# Nanobody recognition of a helical, mostly nonpolar site on a carboxymuconolactone decarboxylase-like protein

## The site and the starting interface

The target was a carboxymuconolactone decarboxylase-like domain-containing protein from Pseudomonadota. Its site posed a mixed chemical problem. Helices presented nonpolar side chains (Ile2, Leu16, Ile17, Phe21, Leu32, Ala59, Val63), but polar and acidic groups, including Asn62, Gln58, Glu36 and Asp3, lay among them. A binder had to cover the former without leaving the latter poorly matched.

Target sequence: MIDSLAGIAPDFARYLIEFPFGDIYSRPGLDLRSREIAVVAALTAMGNAAPQLKVHLQAALNVGVTREEIVEVIMQMAVYAGFPAALNGLTAAREVFAAQEEGMS

The binder was a nanobody, numbered here sequentially along its chain.

Starting binder sequence: QVQLQESGGGLVQAGGSLRLSCAASGSTKNILFQTWYRQAPGKQREWVATMHLDERRGYASSVEGRFTLSRDNAKNTVYLQMNSLKPEDTAVYYCNLLLGGDNYWGQGTQVTVSS

In the starting model, binder residues Thr35, Tyr37, Trp47, Thr50 and Asn96 all hydrogen-bonded around target Asn62. CDR1 and CDR2 lay over Ile17, Phe21 and Leu32, and CDR3 reached Met1, Ile2, Gln58 and Ala59. Both the structures and the effects on binding came from a prediction model; they are reasonable estimates, not measurements, and whether any design binds is unknown.

## Polar contacts at Asn62, Gln58 and Tyr25

The first design combined T35I in CDR1 with N103Q in CDR3. Thr35 had packed on target Asn62, its side chain hydrogen-bonding to that residue's backbone, while Asn103 had packed on target Gln58. Through T35I and N103Q the binder was modified, and its predicted affinity for the target fell. The starting binder remained the running best. The model did not settle on a pose reliable enough to show new contacts. Isoleucine cannot replace threonine's hydrogen bond, which may have contributed, but the two edits were not separated.

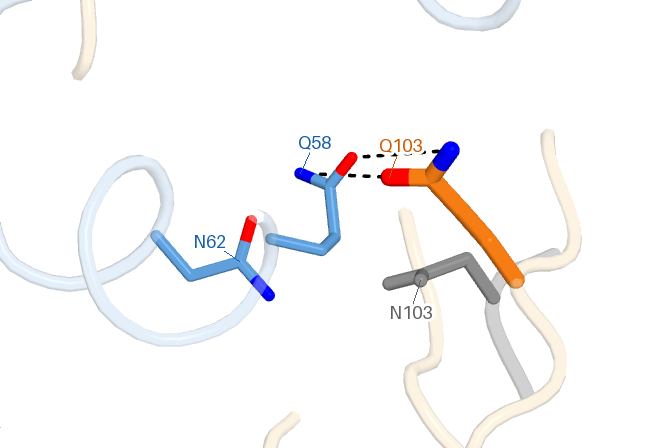
Close-up of N103Q, with the old side chain in gray, the new one in orange and target residues Gln58 and Asn62 in blue. Each close-up shows one of several predicted models, with close polar atoms joined by dashes; the text counts only contacts that most of the models share.

The next design paired T50Y in CDR2 with N103M. Thr50 had also packed on target Asn62 and hydrogen-bonded to its backbone; Asn103 again started from its contact with Gln58. Against the target, the T50Y, N103M variant was predicted to perform worse than the running best, which was kept. Its new contacts could not be read with confidence. Tyrosine retains a hydroxyl but is far bulkier than threonine, so crowding near Asn62 is a plausible, unproven cause.

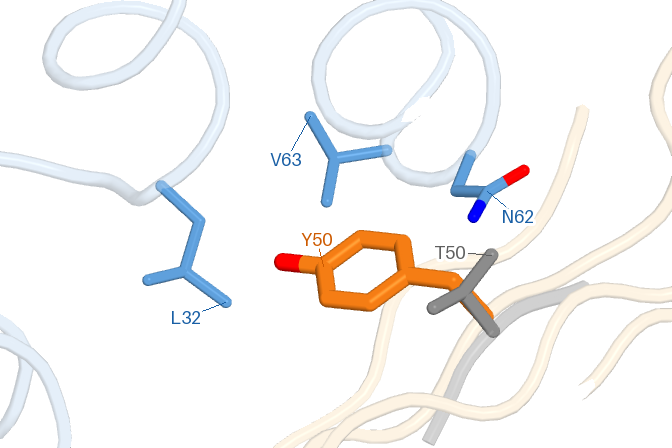
Close-up of T50Y, laid onto the earlier design's pose, with target residues Leu32, Asn62 and Val63.

R56M in CDR2 was then tried with N103Y. The Arg56 side chain had hydrogen-bonded to the backbone of target Tyr25 and packed on target Leu32, and Asn103 had packed on Gln58. Binding-wise, the R56M, N103Y variant was impaired in the prediction, and the running best was unchanged. The modelled interface was too uncertain to assign replacement contacts. Methionine can offer nonpolar contact but not arginine's hydrogen bonds, a likely disadvantage here, though the change at 103 may also have mattered.

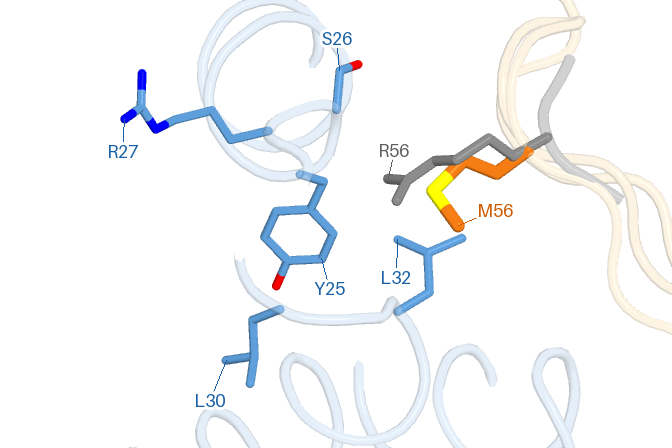
Close-up of R56M, with target residues Tyr25, Ser26, Arg27, Leu30 and Leu32.

## The CDR3 tip and the Ile17 edge

G100L was tested alone at the tip of CDR3. Gly100 had no side chain to offer; its backbone had hydrogen-bonded with the backbones of target Met1 and Ile2. G100L, applied to this binder, yielded a predicted tighter binder of the target and became the running best. Leu100 packed on target Ile2, Leu16, Ile17 and Phe21, and binder Leu98 gained contact with Gln58. The earlier backbone hydrogen bonds were no longer seen. The likely gain was a nonpolar side chain placed among nonpolar partners.

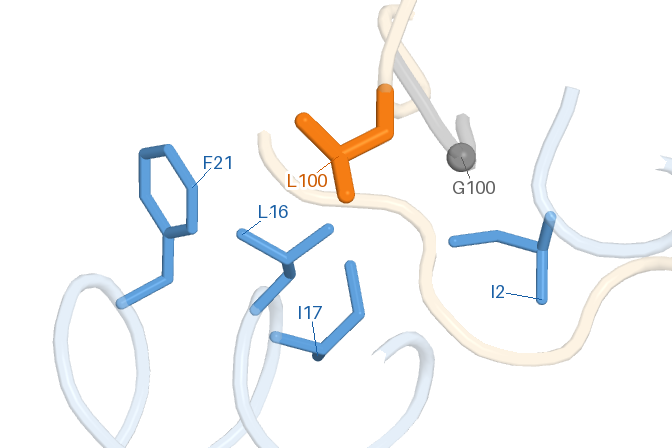
Close-up of G100L, with target residues Ile2, Leu16, Ile17 and Phe21.

N30G addressed CDR1, where Asn30 had packed on target Ile17. For the N30G variant, the verdict was predicted neutral for binding, and the running best stayed in place. Gly30 made only marginal contact with Ile17. Thr35 also lost its hydrogen bond to the backbone of Asn62, while binder Arg56 no longer sat close to the like-charged target Arg35. The result suggests that the Asn30 side chain contributed little.

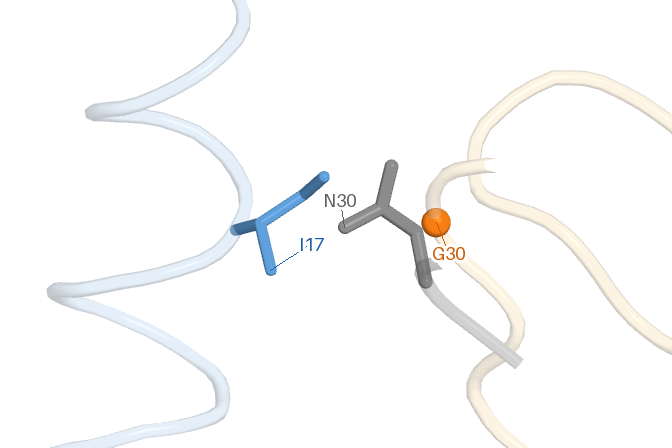
Close-up of N30G, with target residue Ile17.

N30L was next combined with G101T. Asn30 had packed on Ile17, and Gly101 in CDR3 had only grazed target Met1 and Val55. Through N30L and G101T the binder was modified, and its predicted affinity for the target held steady; neither edit was carried forward. Leu30 still packed on Ile17, and Thr101 now packed on Met1. Elsewhere, Thr35 lost its hydrogen bond to the Asn62 backbone and Asp54 its packing on target Ser26. Small gains and losses may have offset one another.

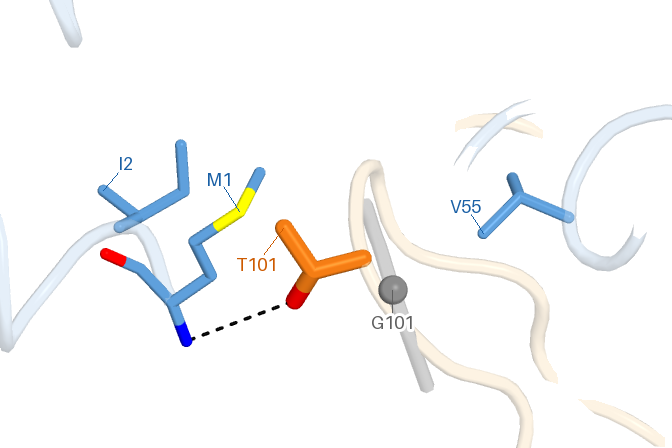
Close-up of G101T, with target residues Met1, Ile2 and Val55.

## Arg56, Asn96 and the Phe21 side

R56K was paired with N96L. Arg56 had hydrogen-bonded to the backbone of Tyr25 and packed on Leu32, although it lay near target Arg35, a like charge. Asn96 in CDR3 had hydrogen-bonded to Asn62. Against the target, the R56K, N96L variant was predicted to perform far worse than the running best, which remained in use. No dependable set of new contacts emerged. Leucine cannot supply the hydrogen bond made by Asn96, a plausible part of the loss, but the effect of lysine could not be isolated.

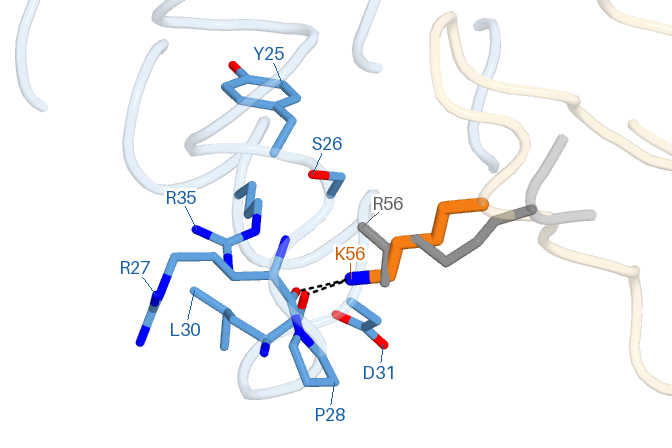
Close-up of R56K, with target residues Tyr25, Ser26, Arg27, Pro28, Leu30, Asp31 and Arg35.

L32I in CDR1 was combined with G101S in CDR3. Binder Leu32 had packed on target Phe21; Gly101 had made only slight contact with Met1 and Val55. Binding-wise, the L32I, G101S variant was improved in the prediction, and both edits entered the running best. Ile32 packed on Ile17 as well as Phe21, while Ser101 touched its neighbors as lightly as glycine had. Binder Phe33 gained packing on target Leu32, and Gln39 a hydrogen bond to target Glu101, although Thr35 lost one to the Asn62 backbone. The added nonpolar contact at Ile17 may have helped, without proving which edit was responsible.

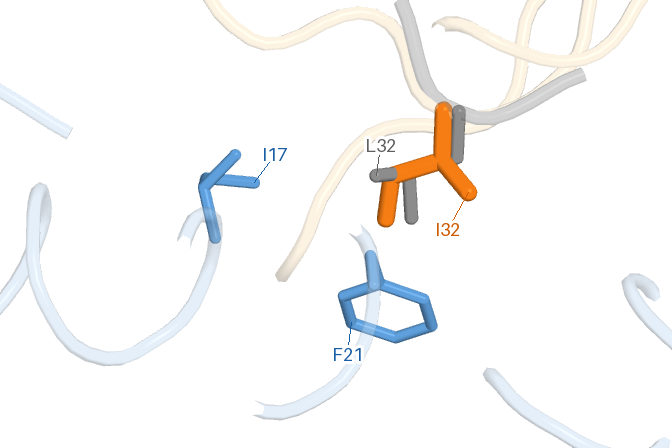
Close-up of L32I, with target residues Ile17 and Phe21.

H52L was tested alone in CDR2. The His52 side chain had hydrogen-bonded to the backbone of Phe21 and packed on target Leu32. H52L, applied to this binder, yielded a predicted looser binder of the target, and the running best was retained. Leu52 kept the packing on Leu32 but not the hydrogen bond. Farther away, Gln39 lost its bond to Glu101 and Arg45 its bond to the backbone of Gln100. The likely local cost was the loss of histidine's polar contact.

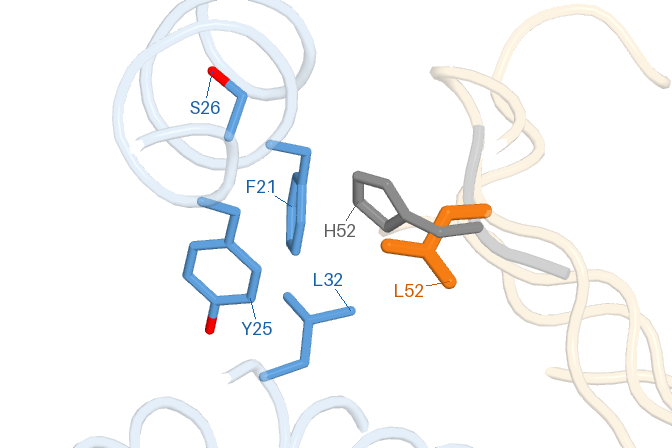
Close-up of H52L, with target residues Phe21, Tyr25, Ser26 and Leu32.

## The aromatic and aliphatic core of CDR1 and CDR3

N30F was combined with L98V. Asn30 had packed on Ile17, and Leu98 on Gln58 and Ala59. For the N30F, L98V variant, the verdict was predicted strongly destabilizing for binding, and the running best stood. Yet Phe30 packed on both Ile2 and Ile17, and Val98 kept contact with Gln58 and Ala59. Phe33 lost packing on target Leu32 and Asn62, and Gln39 lost its hydrogen bond to Glu101. The contacts at the edited sites did not explain so large a drop.

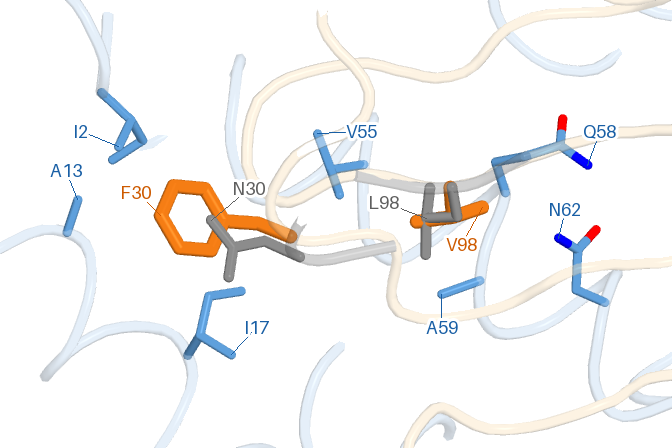
Close-up of L98V and N30F, with target residues Ile2, Ala13, Ile17, Val55, Gln58, Ala59 and Asn62.

K29D and F33Y were introduced together in CDR1. Lys29 had no steady target contact, whereas Phe33 had packed on target Leu32, Ala59, Asn62 and Val63. Through K29D and F33Y the binder was modified, and its predicted affinity for the target rose; both edits joined the running best. Tyr33 packed on Glu36, Ala59, Asn62 and Val63 and gained a hydrogen bond to Glu36. Asp29 still touched nothing steadily. Tyrosine's added hydroxyl probably suited this partly acidic surroundings while its ring preserved most of the packing, but any contribution from Asp29 remained unresolved.

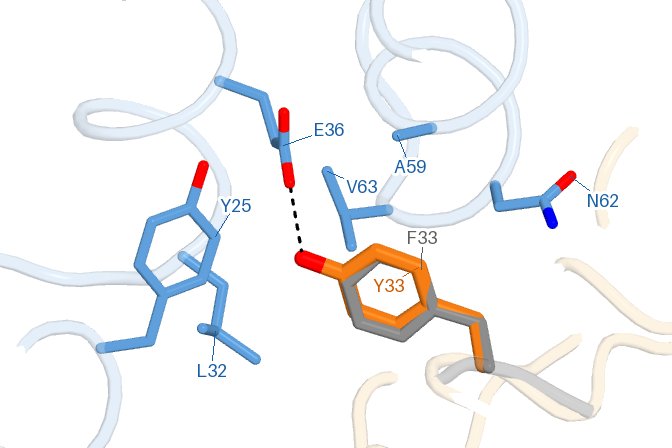
Close-up of F33Y, with target residues Tyr25, Leu32, Glu36, Ala59, Asn62 and Val63.

N103L tested the Gln58 contact by itself. Asn103 had packed on that residue. Against the target, the N103L variant was predicted to perform worse than the running best, so the asparagine was kept. Leu103 still packed on Gln58. Elsewhere, Tyr37 lost packing on Asn62, and binder Asp102 came close to target Asp3, a like charge. A nonpolar side chain may simply have been a poorer match for polar Gln58.

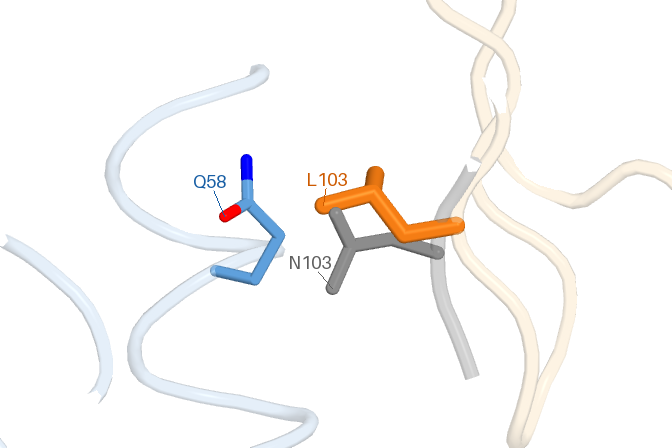
Close-up of N103L, with target residue Gln58.

N30M was paired with L100R. Asn30 had packed on Ile17, while Leu100 had packed on Met1, Ile2, Leu16, Ile17 and Phe21. Binding-wise, the N30M, L100R variant was impaired in the prediction, leaving the running best unchanged. Met30 still packed on Ile17. Arg100 formed a salt bridge with Asp3 but retained only Ile2 among leucine's partners. The new charge pairing probably did not repay the lost nonpolar contact, although the edits were not tested separately.

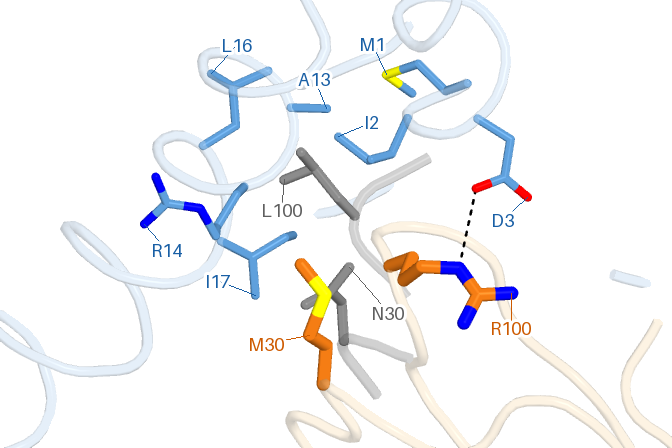
Close-up of L100R and N30M, with target residues Met1, Ile2, Asp3, Ala13, Arg14, Leu16 and Ile17.

I32V and Y33R changed neighboring CDR1 residues. Ile32 had packed on Ile17 and Phe21; Tyr33 had packed on Glu36, Ala59, Asn62 and Val63 and hydrogen-bonded to Glu36. I32V and Y33R, applied to this binder, yielded a predicted much looser binder of the target, and neither was adopted. The variant's contacts were left unresolved. Arginine's charge could in principle suit Glu36, but it lacks tyrosine's aromatic ring, which may have been costly beside Ala59 and Val63.

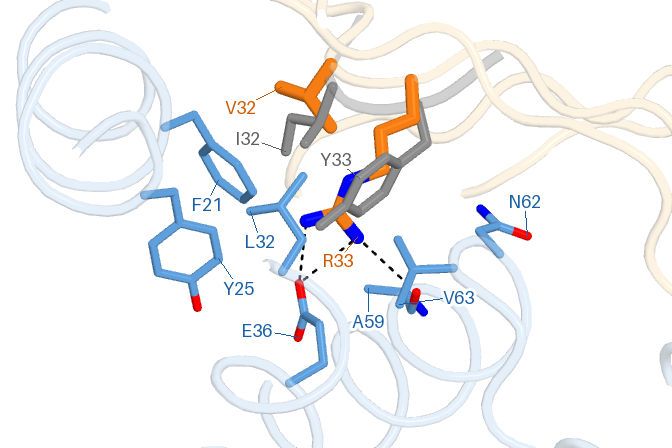
Close-up of Y33R and I32V, with target residues Phe21, Tyr25, Leu32, Glu36, Ala59, Asn62 and Val63.

## CDR2 and its neighbors

R56V was combined with L98M. Arg56 had hydrogen-bonded to the Tyr25 backbone and packed on Leu32; Leu98 had packed on Gln58 and Ala59. For the R56V, L98M variant, the verdict was predicted strongly destabilizing for binding, and the running best was kept. Val56 still packed on Leu32 but lost the hydrogen bond. Met98 reached Val55, Gln58, Ala59 and Asn62, while Ile32 lost Ile17 and Tyr33 lost its packing on Glu36. The missing polar contact at Arg56 may have contributed, but the pair left its share uncertain.

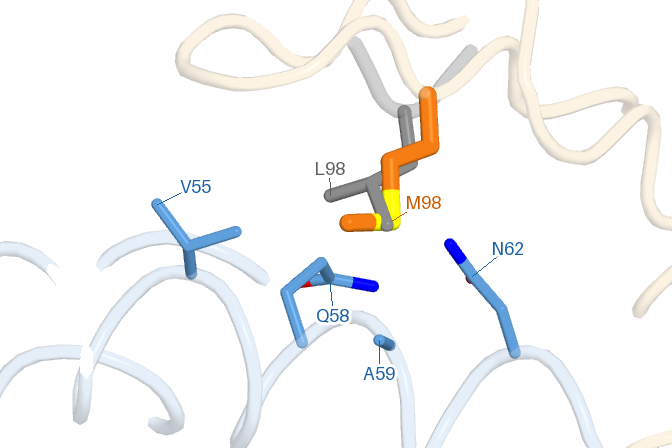
Close-up of L98M, with target residues Val55, Gln58, Ala59 and Asn62.

H52V was tried with L100I. His52 had hydrogen-bonded to the Phe21 backbone and packed on Leu32, and Leu100 had covered Met1, Ile2, Leu16, Ile17 and Phe21. Through H52V and L100I the binder was modified, and its predicted affinity for the target fell; the running best was unchanged. Val52 packed on Leu32 without the hydrogen bond, and Ile100 touched only Ile2 and Phe21. Both local losses were plausible causes, with no way to apportion them.

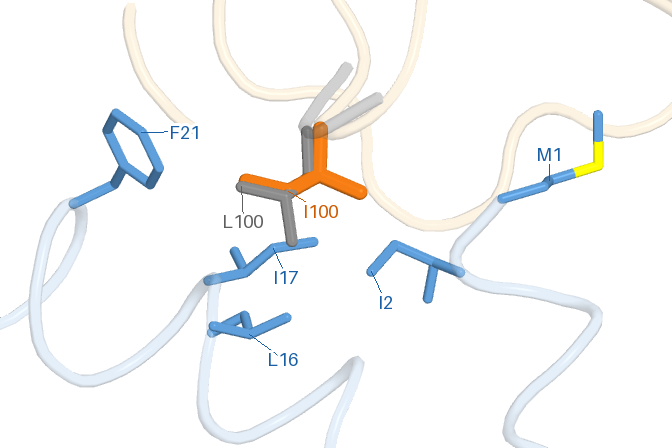
Close-up of L100I, with target residues Met1, Ile2, Leu16, Ile17 and Phe21.

L53S was paired with N103S. Leu53 had packed on Phe21, and Asn103 on Gln58. Against the target, the L53S, N103S variant was predicted to perform far worse than the running best, which stayed in place. Ser53 made no steady target contact, and Ser103 barely reached Gln58. His52 also lost its hydrogen bond to the Phe21 backbone, and Ile32 its packing on Ile17. Small, polar serine probably could not replace leucine's nonpolar contact, though both edits reduced local contact.

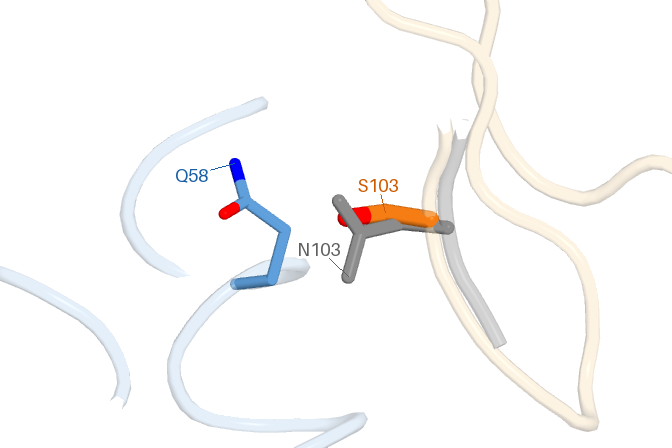
Close-up of N103S, with target residue Gln58.

H52V was then combined with Y104R. His52 had made its usual contacts with Phe21 and Leu32, while Tyr104 in CDR3 had scarcely met target Ser105. Binding-wise, the H52V, Y104R variant was impaired in the prediction, and neither edit was kept. Val52 again retained Leu32 but not the hydrogen bond, and Arg104 had no steady contact. Tyr33 also lost packing on Glu36. The loss of histidine's polar contact was a likely factor, but an effect of Arg104 could not be excluded.

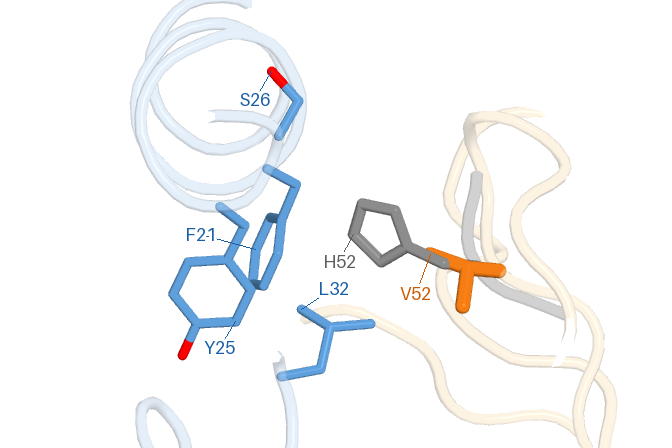
Close-up of H52V, with target residues Phe21, Tyr25, Ser26 and Leu32.

S27K was combined with Y33H in CDR1. Ser27 had only brushed target Asp3, whereas Tyr33 had made its hydrogen bond to Glu36 and packed on Glu36, Ala59, Asn62 and Val63. S27K and Y33H, applied to this binder, yielded a predicted looser binder of the target, and the running best was retained. Lys27 packed on Asp3 and formed a salt bridge with it. His33 hydrogen-bonded to Asn62 and packed on Asn62 and Ala59, but lost Glu36 and Val63. The new salt bridge apparently did not offset the losses elsewhere.

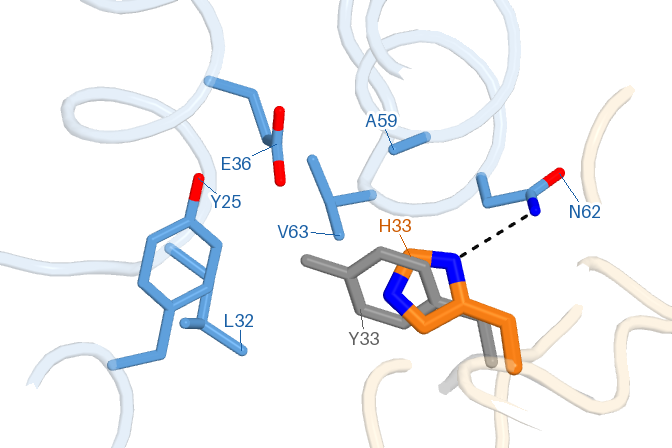
Close-up of Y33H, with target residues Tyr25, Leu32, Glu36, Ala59, Asn62 and Val63.

## The overall best design

The overall best design carried K29D, L32I, F33Y, G100L and G101S. It was predicted to bind far better than the starting binder, with a confidently modelled interface.

Final binder sequence: QVQLQESGGGLVQAGGSLRLSCAASGSTDNIIYQTWYRQAPGKQREWVATMHLDERRGYASSVEGRFTLSRDNAKNTVYLQMNSLKPEDTAVYYCNLLLLSDNYWGQGTQVTVSS

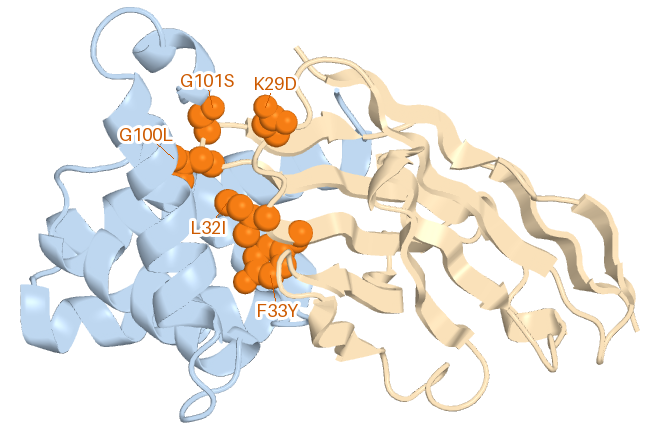
The whole final complex, with the target in pale blue, the binder in pale orange and side chains that differ from the start as orange spheres.

## What this target wants from a binder

The predictions favored a nonpolar CDR3 tip. Leucine at position 100 had the clearest support, because G100L was tested alone; it covered Ile2, Leu16, Ile17 and Phe21. Isoleucine and arginine there both accompanied weaker predictions, but always with another edit. Position 32 suited isoleucine against Ile17 and Phe21, again with its separate contribution unknown.

At position 33, the predictions favored an aromatic ring with a polar group able to meet Glu36 while covering Ala59 and Val63. Tyrosine met that need better than the arginine or histidine variants, within the limits of paired edits. Position 52 favored histidine: leucine alone, and valine in two pairs, kept contact with Leu32 but lost the hydrogen bond to the Phe21 backbone.

Asn103 was best left in place beside Gln58. Leucine alone was predicted to be worse, and every paired replacement also fell short. Keeping Arg56 was likewise favored, since methionine, lysine and valine all appeared in weaker pairs, although none was isolated. Thr35, Thr50 and Asn96 were sensible to preserve for their hydrogen bonds around Asn62, and Leu53 for its contact with Phe21, with the same reservation.

Position 30 was more permissive: glycine alone was neutral, so contact with Ile17 there did not appear essential. Larger nonpolar residues brought no predicted gain. The main things to avoid were giving up nonpolar cover at the CDR3 tip, removing hydrogen bonds near Asn62 and Phe21, and assuming that a new salt bridge to Asp3 would compensate for lost contacts elsewhere.